Researcher: The target is a Complex 1 LYR protein domain-containing protein from Percomorphaceae, possibly just one domain of it.

Target sequence: MASPLRGEVIRLYKNLLYLGREYPQGSAYFRERLKSAFMKHKDVTDPEKIKKLVARGNFVIKELEALYFLRKYRAIKKRYYEPEK

Starting antibody Fv, numbered sequentially along each chain: VH: DVQLQESGPSLVKPSQTLSLTCSVTGDSIDNDSWSWIRKFPGNRLEYMGYVLNFGITYYNPSLKSRISITRDTSKNQYYLDLNSVTTEDTATYYCANLRLNYWGQGTLVTVSA VL: DIVLTQSPATLSVTPGNSVSLSCRASQSVDDSLHWYQQKSHESPRLLIKYASELESGIPSRFRGRGRGTRFRLSINSVETEDFGMYFCQQSYRGRFTFGGGTKLEIK

Modelled complex:
Amino acid sequence: MASPLRGEVIRLYKNLLYLGREYPQGSAYFRERLKSAFMKHKDVTDPEKIKKLVARGNFVIKELEALYFLRKYRAIKKRYYEPEK
Amino acid sequence: DVQLQESGPSLVKPSQTLSLTCSVTGDSIDNDSWSWIRKFPGNRLEYMGYVLNFGITYYNPSLKSRISITRDTSKNQYYLDLNSVTTEDTATYYCANLRLNYWGQGTLVTVSA
Amino acid sequence: DIVLTQSPATLSVTPGNSVSLSCRASQSVDDSLHWYQQKSHESPRLLIKYASELESGIPSRFRGRGRGTRFRLSINSVETEDFGMYFCQQSYRGRFTFGGGTKLEIK
């Protein structure tokens, strides 16, 4: 496995674990599904297949971020930019 | 360009499993996440659940013990299985993407003896 | 679960007049509240996302407002094509629910 791809896979896994803490069906469920998905593809060595799998995983990150709608960030930004009532 | 089409039986008997297919054209199902929604007689909508990439799912708690949503990238389809149906499951069933800005046309499923 | 209560259940209007539809959440959904239109024999259509963002291709006579637990959809100068059901839907923290709907009908 190429070094850049290994780093991307590890980063993907860590990001998904972090986002899975708030998963609507529970963090334990998400961790089990994440583990299952990585184990299912553990023997993939073709760099192009790995890149496609990483792209699919990064898409899940985007969907989770959209689902969670990071309100805390928007609240902080609104308070700093908009005047008091 | 993205189009969704539901298919499956229009009549299902109580206690059976309702199985529906959503066929997606115009894009790969790996490029979005996918939902099932139903509309009861009387115009009430219920969100049933979604499936993300890699088969990661969320189910409405009211359906959790009966619902399964799965996907098949090779056929560019995703599926709804609803077990142990009763007449209360009579509804129009829609497939849609996760953000609900693309919808299928809907398919009426009647549960009756 | 977050319950969305829409009012009124039915709203009769003469084309050309303006209306406002209400959606109230049982707990804060911040601005994760969306509005859909469903005409007879059609699938739902997204109108407004995140309380106030107009979806591409939706006429500007549709406007959304609100935050937290109270939301409104306004239709300025209702046209005959606007009749049908209107639903609010929340997506707060990935747990989706719909409101009961408001029927907009011709007076």
């Amino acid at each position: 496995m190429a070094s850049p791809l290994r780093g991307e896979v590890i980063r993907l896994y860590k990001n998904l674990l972090y986002l899975g803490r708030e998963y609507p069906q529970g963090s334990a469920y998400f961790r089990e599904r994440l583990k299952s998905a990585f184990m299912k593809h553990k023997d993939v060595t073709d760099p192009e297949k790995i890149k496609k799998l990483v792209a699919r995983g990064n898409f899940v990150i985007k969907e989770l971020e959209a689902l969670y709608f990071l309100r805390k960030y928007r609240a902080i930004k609104k308070r700093y930019y908009e005047p008091e009532k | 360009d993205v189009q969704l089409q539901e298919s499956g039986p229009s009549l299902v008997k109580p206690s059976q499993t309702l199985s529906l297919t959503c066929s997606v054209t115009g894009d790969s199902i790996d490029n979005d996440s996918w939902s099932w929604i139903r509309k009861f007689p009387g115009n009430r909508l219920e969100y049933m659940g979604y499936v993300l990439n890699f088969g990661i799912t969320y189910y409405n708690p009211s359906l959790k013990s009966r619902i399964s949503i799965t996907r098949d990238t090779s056929k560019n389809q995703y599926y709804l299985d609803l077990n142990s149906v009763t007449t209360e499951d009579t509804a129009t069933y829609y497939c849609a993407n996760l953000r609900l800005n693309y919808w299928g046309q809907g398919t009426l499923v009647t549960v009756s003896a | 679960d977050i319950v969305l209560t829409q009012s009124p259940a039915t709203l009769s209007v003469t084309p050309g007049n303006s209306v406002s539809l209400s959606c109230r959440a049982s707990q804060s959904v911040d601005d994760s509240l969306h509005w859909y239109q469903q005409k007879s024999h059609e699938s739902p259509r997204l109108l407004i996302k995140y309380a106030s963002e107009l979806e591409s291709g939706i006429p500007s006579r549709f406007r959304g407002r609100g935050r937290g637990t109270r939301f409104r959809l306004s239709i300025n100068s209702v046209e005959t094509e606007d009749f049908g059901m209107y639903f609010c839907q929340q997506s707060y923290r990935g747990r989706f629910t719909f409101g009961g709907g408001t029927k907009l009908e011709i007076k």

Modeller: All structures and outcomes here are computed predictions, and none is a measurement.

Researcher: Is the L:R95T mutant predicted to bind the target more strongly?

Modeller: No, it appears comparable. I use H: and L: for the antibody's heavy and light chains, and no prefix for the target. In CDR-L3, L:R95 lies against P24 and hydrogen-bonds to its backbone. Threonine only grazes P24, while H:Y58 picks up Q25, so the arginine's contacts seem dispensable. The starting design remains the current lead.

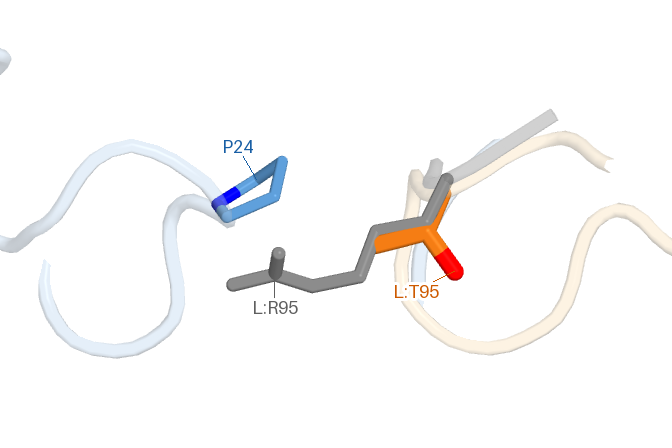
L:R95T beside P24, with the old side chain in gray, the new one in orange and target residues in blue. In every panel, a dashed line is a polar contact in that particular model; the description keeps to bonds found in a majority of the models.

Researcher: Will the target be bound less tightly after H:F54D?

Modeller: Yes, far less tightly, by prediction. H:F54 in CDR-H2 rests against A37, H41, L53 and R56, with a backbone hydrogen bond to R33. The mutant cannot be placed reliably. Putting a small, charged side chain in this partly greasy site probably costs both packing and hydration.

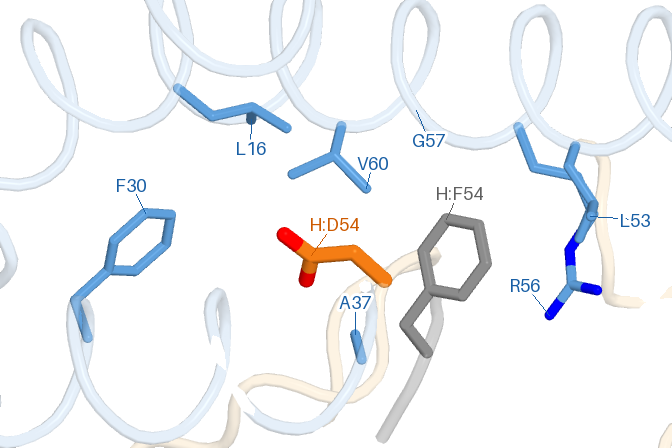
H:F54D overlaid on the earlier pose, among target residues including A37, L53 and R56.

Researcher: Would you class H:N53R as affinity-enhancing, affinity-reducing or neutral?

Modeller: Strongly affinity-reducing, in the prediction. H:N53, also in CDR-H2, nestles against R56 and hydrogen-bonds to it. With arginine, no trustworthy binding mode emerges. I suspect it is too long, and it brings a positive charge next to another.

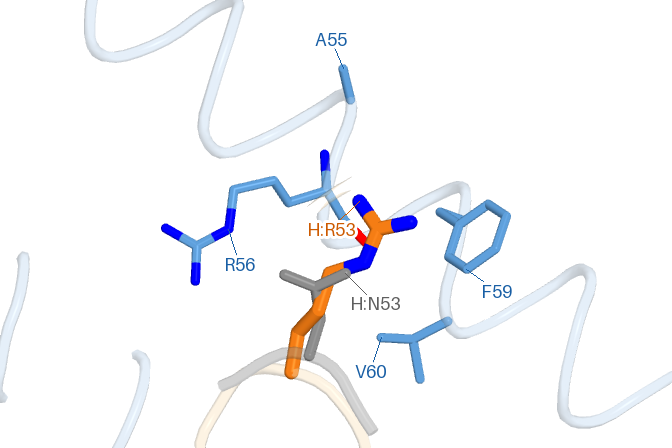
H:N53R overlaid on the earlier pose, near A55, R56, F59 and V60.

Researcher: Do H:N31T, H:D32Y, H:Y59M and L:Y92W together bring stronger binding than the current lead?

Modeller: No, predicted binding weakens sharply. In the lead, H:N31 brushes F59, H:D32 sits near the like-charged E63, H:Y59 makes a backbone hydrogen bond to Q25, and L:Y92 skims L67. The mutant's placement is uncertain. The larger rings might crowd the interface, but no single swap can be blamed.

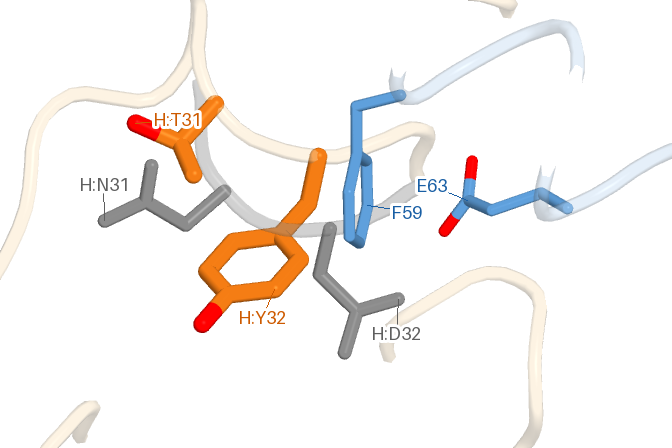
H:D32Y and H:N31T, with F59 and E63.

Researcher: Should I expect H:Y59A to leave binding intact, or change it?

Modeller: Expect it to stay intact. This CDR-H2 position loses its backbone bond to Q25 and keeps only a faint touch, and the H:F54 bond to R33 goes too. Neither those bonds nor the tyrosine ring seems essential. With no gain, the lead is unchanged.

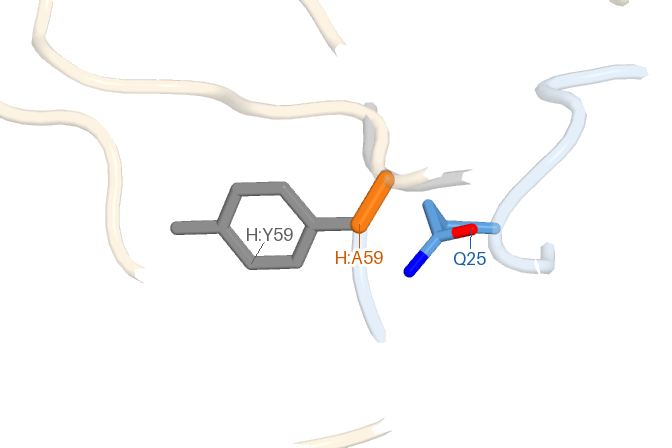
H:Y59A next to Q25.

Researcher: Is L:Y50K predicted to bind more strongly?

Modeller: No, it looks about the same. L:Y50 in CDR-L2 hardly reaches A66, and lysine finds no lasting partner, so there is apparently little to lose. The swap is not kept.

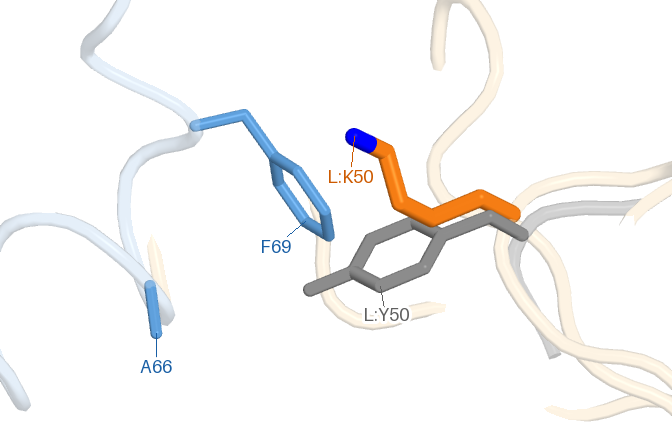
L:Y50K, with A66 and F69.

Researcher: Will the target be held less tightly after L:D30S?

Modeller: No, about as tightly in the model. L:D30 in CDR-L1 only brushes F69, and serine makes no persistent contact. The charge seems to matter little here, and the starting design still leads.

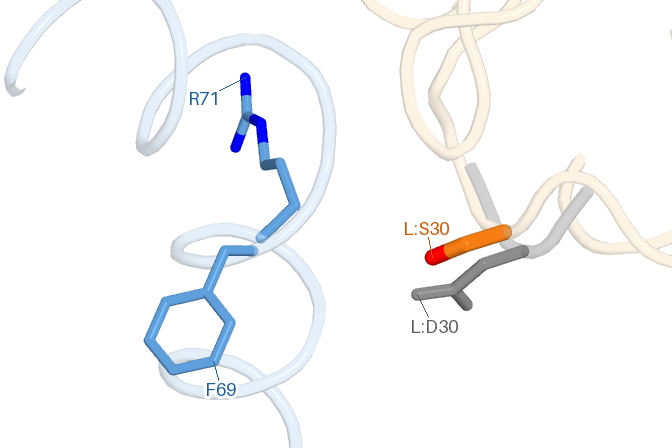
L:D30S, with F69 and R71.

Researcher: How would you classify the mutant with H:D30N, H:G55P, H:I56L and H:Y58M?

Modeller: Neutral for predicted affinity, so it is not carried forward. H:N30 gives up the aspartate's salt bridge to R56. Proline keeps the glycine's backbone bond to R33, leucine stays on F30 but trades Y23 for R33, and methionine covers P24 as tyrosine does. H:F54 exchanges R33, L53 and R56 for F38 and V60, and L:Y50 gains L70. New nonpolar packing may offset the losses.

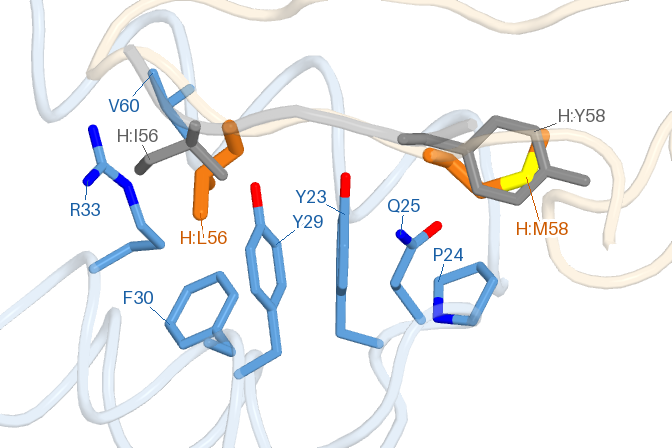
H:I56L and H:Y58M, with target residues including Y23, P24, F30 and R33.

Researcher: Do H:N53V, H:I56L and H:Y58G give stronger binding than the current lead?

Modeller: No, modelled binding is much weaker, with no dependable pose. Valine cannot make the asparagine's side-chain hydrogen bond to R56, and glycine has nothing to lay on P24. Either could be responsible. H:I56L, at the position facing Y23 and F30, is less suspect because the previous mutant tolerates it.

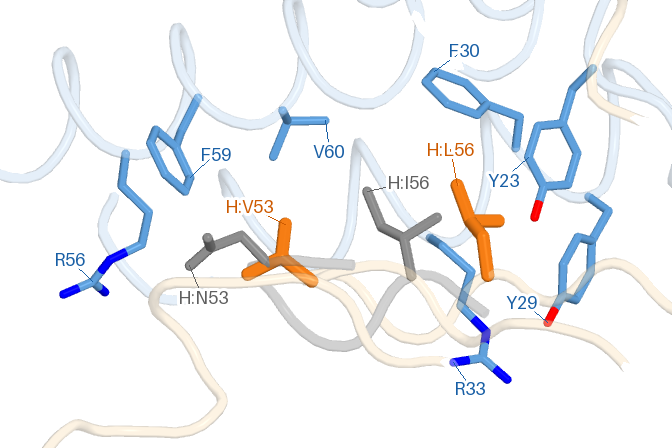
H:I56L and H:N53V, with target residues including Y23, F30 and R56.

Researcher: Should H:D32E, H:G55D and H:T57S leave binding intact, or change it?

Modeller: They change predicted binding for the better, and this mutant becomes the current lead. In CDR-H1, H:D32's close approach to E63 gives way to a glutamate grazing F59, and H:S33 gains a hydrogen bond to E63. H:D55 loses the glycine's bond to R33, while H:S57 keeps the backbone bonds to Y23 and Y29 but drops threonine's additional one to Y29. L:Y50 gains L70, H:Y50 leaves L67, and H:F54 lets go of R33 and L53. A better environment for E63 is a plausible reason, though the swaps cannot be separated.

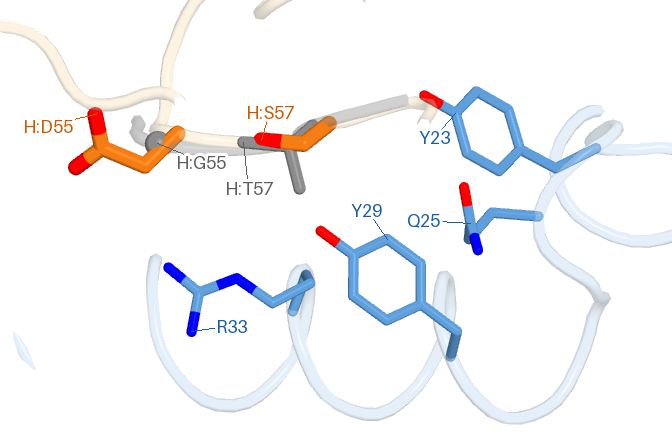
H:T57S and H:G55D, with Y23, Q25, Y29 and R33.

Researcher: Is L:S91D predicted to bind more strongly than that lead?

Modeller: No, it appears comparable and is set aside. Serine and aspartate at this CDR-L3 position both just skim L67. Elsewhere, L:D31 gains a salt bridge to K78, L:R67 moves away from the like-charged R71, and L:Y50 loses L70. These changes may cancel.

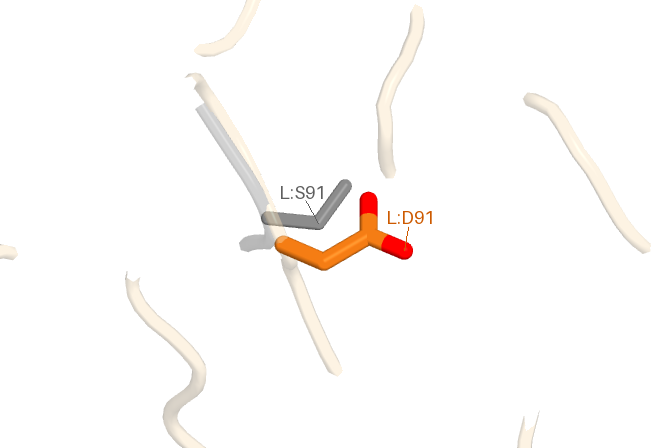
L:S91D, with no target residue near enough to be drawn.

Researcher: Will the target be bound less tightly after H:L52F, L:Y50G and L:R95L?

Modeller: Yes, it is predicted to be bound less tightly, and the pose shifts. H:L52 in CDR-H2 makes only light contacts, whereas phenylalanine presses on E63, L64 and L67. Glycine gives up L:Y50's packing on L70 and R74, and L:L95 loses P24. H:N53 and H:R71 now engage E63, but the H:Y59 bond to Q25 and the L:E53 salt bridge to R74 disappear. The larger ring may displace the antibody, though the light-chain losses could also contribute.

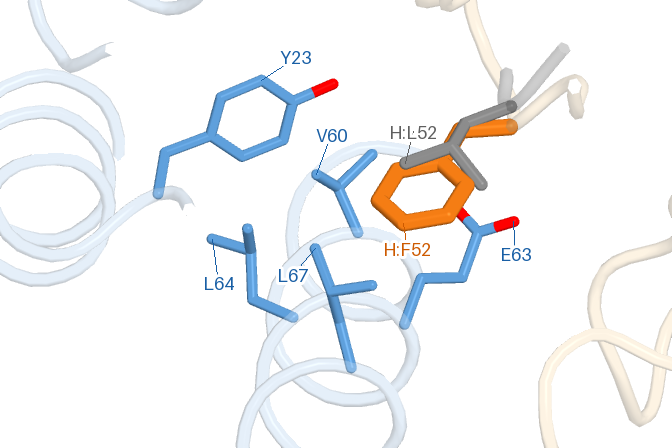
H:L52F, with Y23, V60, E63, L64 and L67.

Researcher: Is the combination of H:E32G, H:N53Q and H:Y58F enhancing, reducing or neutral?

Modeller: Strongly affinity-reducing, as computed, and its placement is unreliable. In the lead these positions graze F59, hydrogen-bond to R56 and cover P24, respectively. Glutamine retains the amide but may be too long. Every mutant that replaces H:N53 fares badly, which suggests a closely fitted site, although only H:N53R isolates that position.

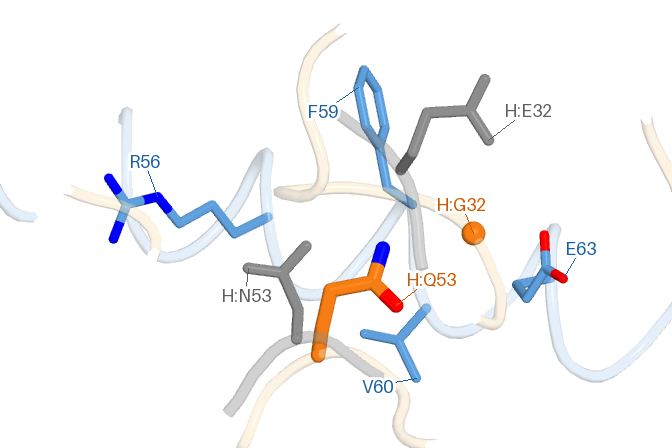
H:N53Q and H:E32G, with R56, F59, V60 and E63.

Researcher: Do H:S33N, L:D30S, L:D31L and L:Y50T bring stronger binding than the current lead?

Modeller: Yes, stronger binding is predicted, and this mutant takes over as lead. H:N33 preserves the hydrogen bond to E63. L:D30 and L:D31 face R71, with L:D31 salt-bridged to R74, whereas the new serine and leucine both settle on F69. L:T50 leaves L70 and R74 and brushes F69, and the L:E53 salt bridge also goes. H:Y50 and H:L52 gain packing on Y23, and H:I56 on R33. Covering aromatic surface may be worth more than those salt bridges, but the credit belongs to the set.

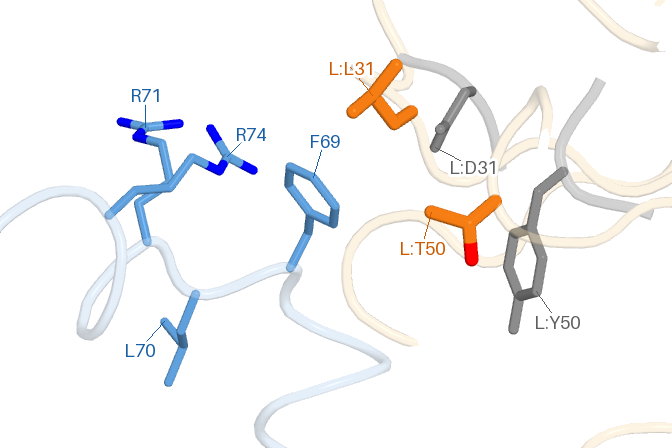
L:D31L and L:Y50T, with F69, L70, R71 and R74.

Researcher: On this background, should I expect L:S91D to leave binding intact, or change it?

Modeller: Expect a change for the better, so the swap is kept. Serine hardly reaches L67, while aspartate now packs against it. The same swap is neutral in the earlier background, so the remodelled light-chain contacts may be what allows the closer fit. The contacts do not explain why an acid should suit a spot beside leucine.

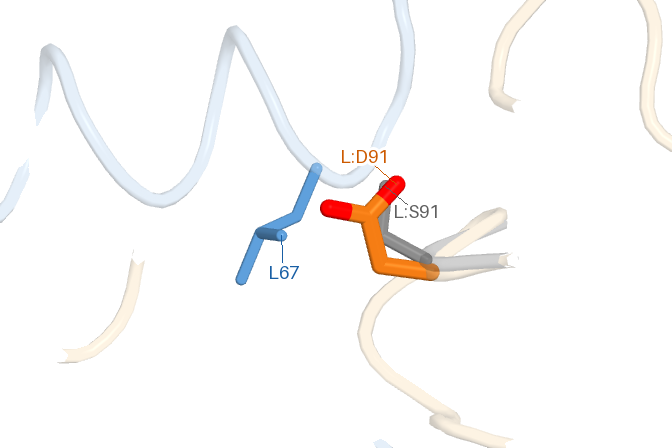
L:S91D beside L67.

Researcher: Which design is best overall?

Modeller: This latest one, which is predicted to bind far better than the start and has a confidently modelled interface. It carries H:D32E, H:S33N, H:G55D, H:T57S, L:D30S, L:D31L, L:Y50T and L:S91D.

Final sequence: VH: DVQLQESGPSLVKPSQTLSLTCSVTGDSIDNENWSWIRKFPGNRLEYMGYVLNFDISYYNPSLKSRISITRDTSKNQYYLDLNSVTTEDTATYYCANLRLNYWGQGTLVTVSA VL: DIVLTQSPATLSVTPGNSVSLSCRASQSVSLSLHWYQQKSHESPRLLIKTASELESGIPSRFRGRGRGTRFRLSINSVETEDFGMYFCQQDYRGRFTFGGGTKLEIK

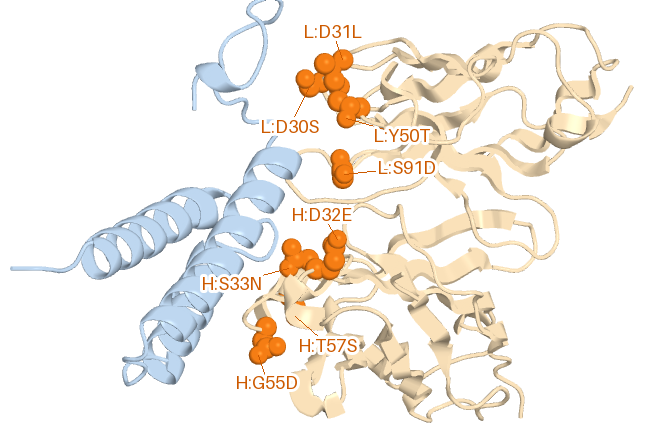
The final complex, with the target in pale blue, the binder in pale orange and side chains that differ from the start as orange spheres.

Researcher: What does this target want from a binder?

Modeller: The predictions favor a well-fitted CDR-H2, with asparagine at H:53 bonding to R56 and a large hydrophobic side chain, here phenylalanine, at H:54 against A37, R56 and G57. Nonpolar packing from H:50, H:52, H:56 and H:58 covers Y23, F30 and P24, while H:57 supplies backbone bonds to Y23 and Y29.

The better designs also offer E63 a small hydrogen-bonding partner at H:33, and the best covers F69 with uncharged residues at L:30 and L:31, and L67 with L:D91 and L:F96. Salt bridges from H:D30 to R56 and L:R93 to E22 remain, though the first is lost in a neutral mutant. H:E32 still lies near E63, so that repulsion is not fully resolved.

The predictions argue most clearly against aspartate at H:54 and arginine at H:53, and more tentatively against other H:53 replacements or extra bulk at H:52. H:59 and L:95 look tolerant, and a swap that is neutral in one design can be worth revisiting once its neighbours change.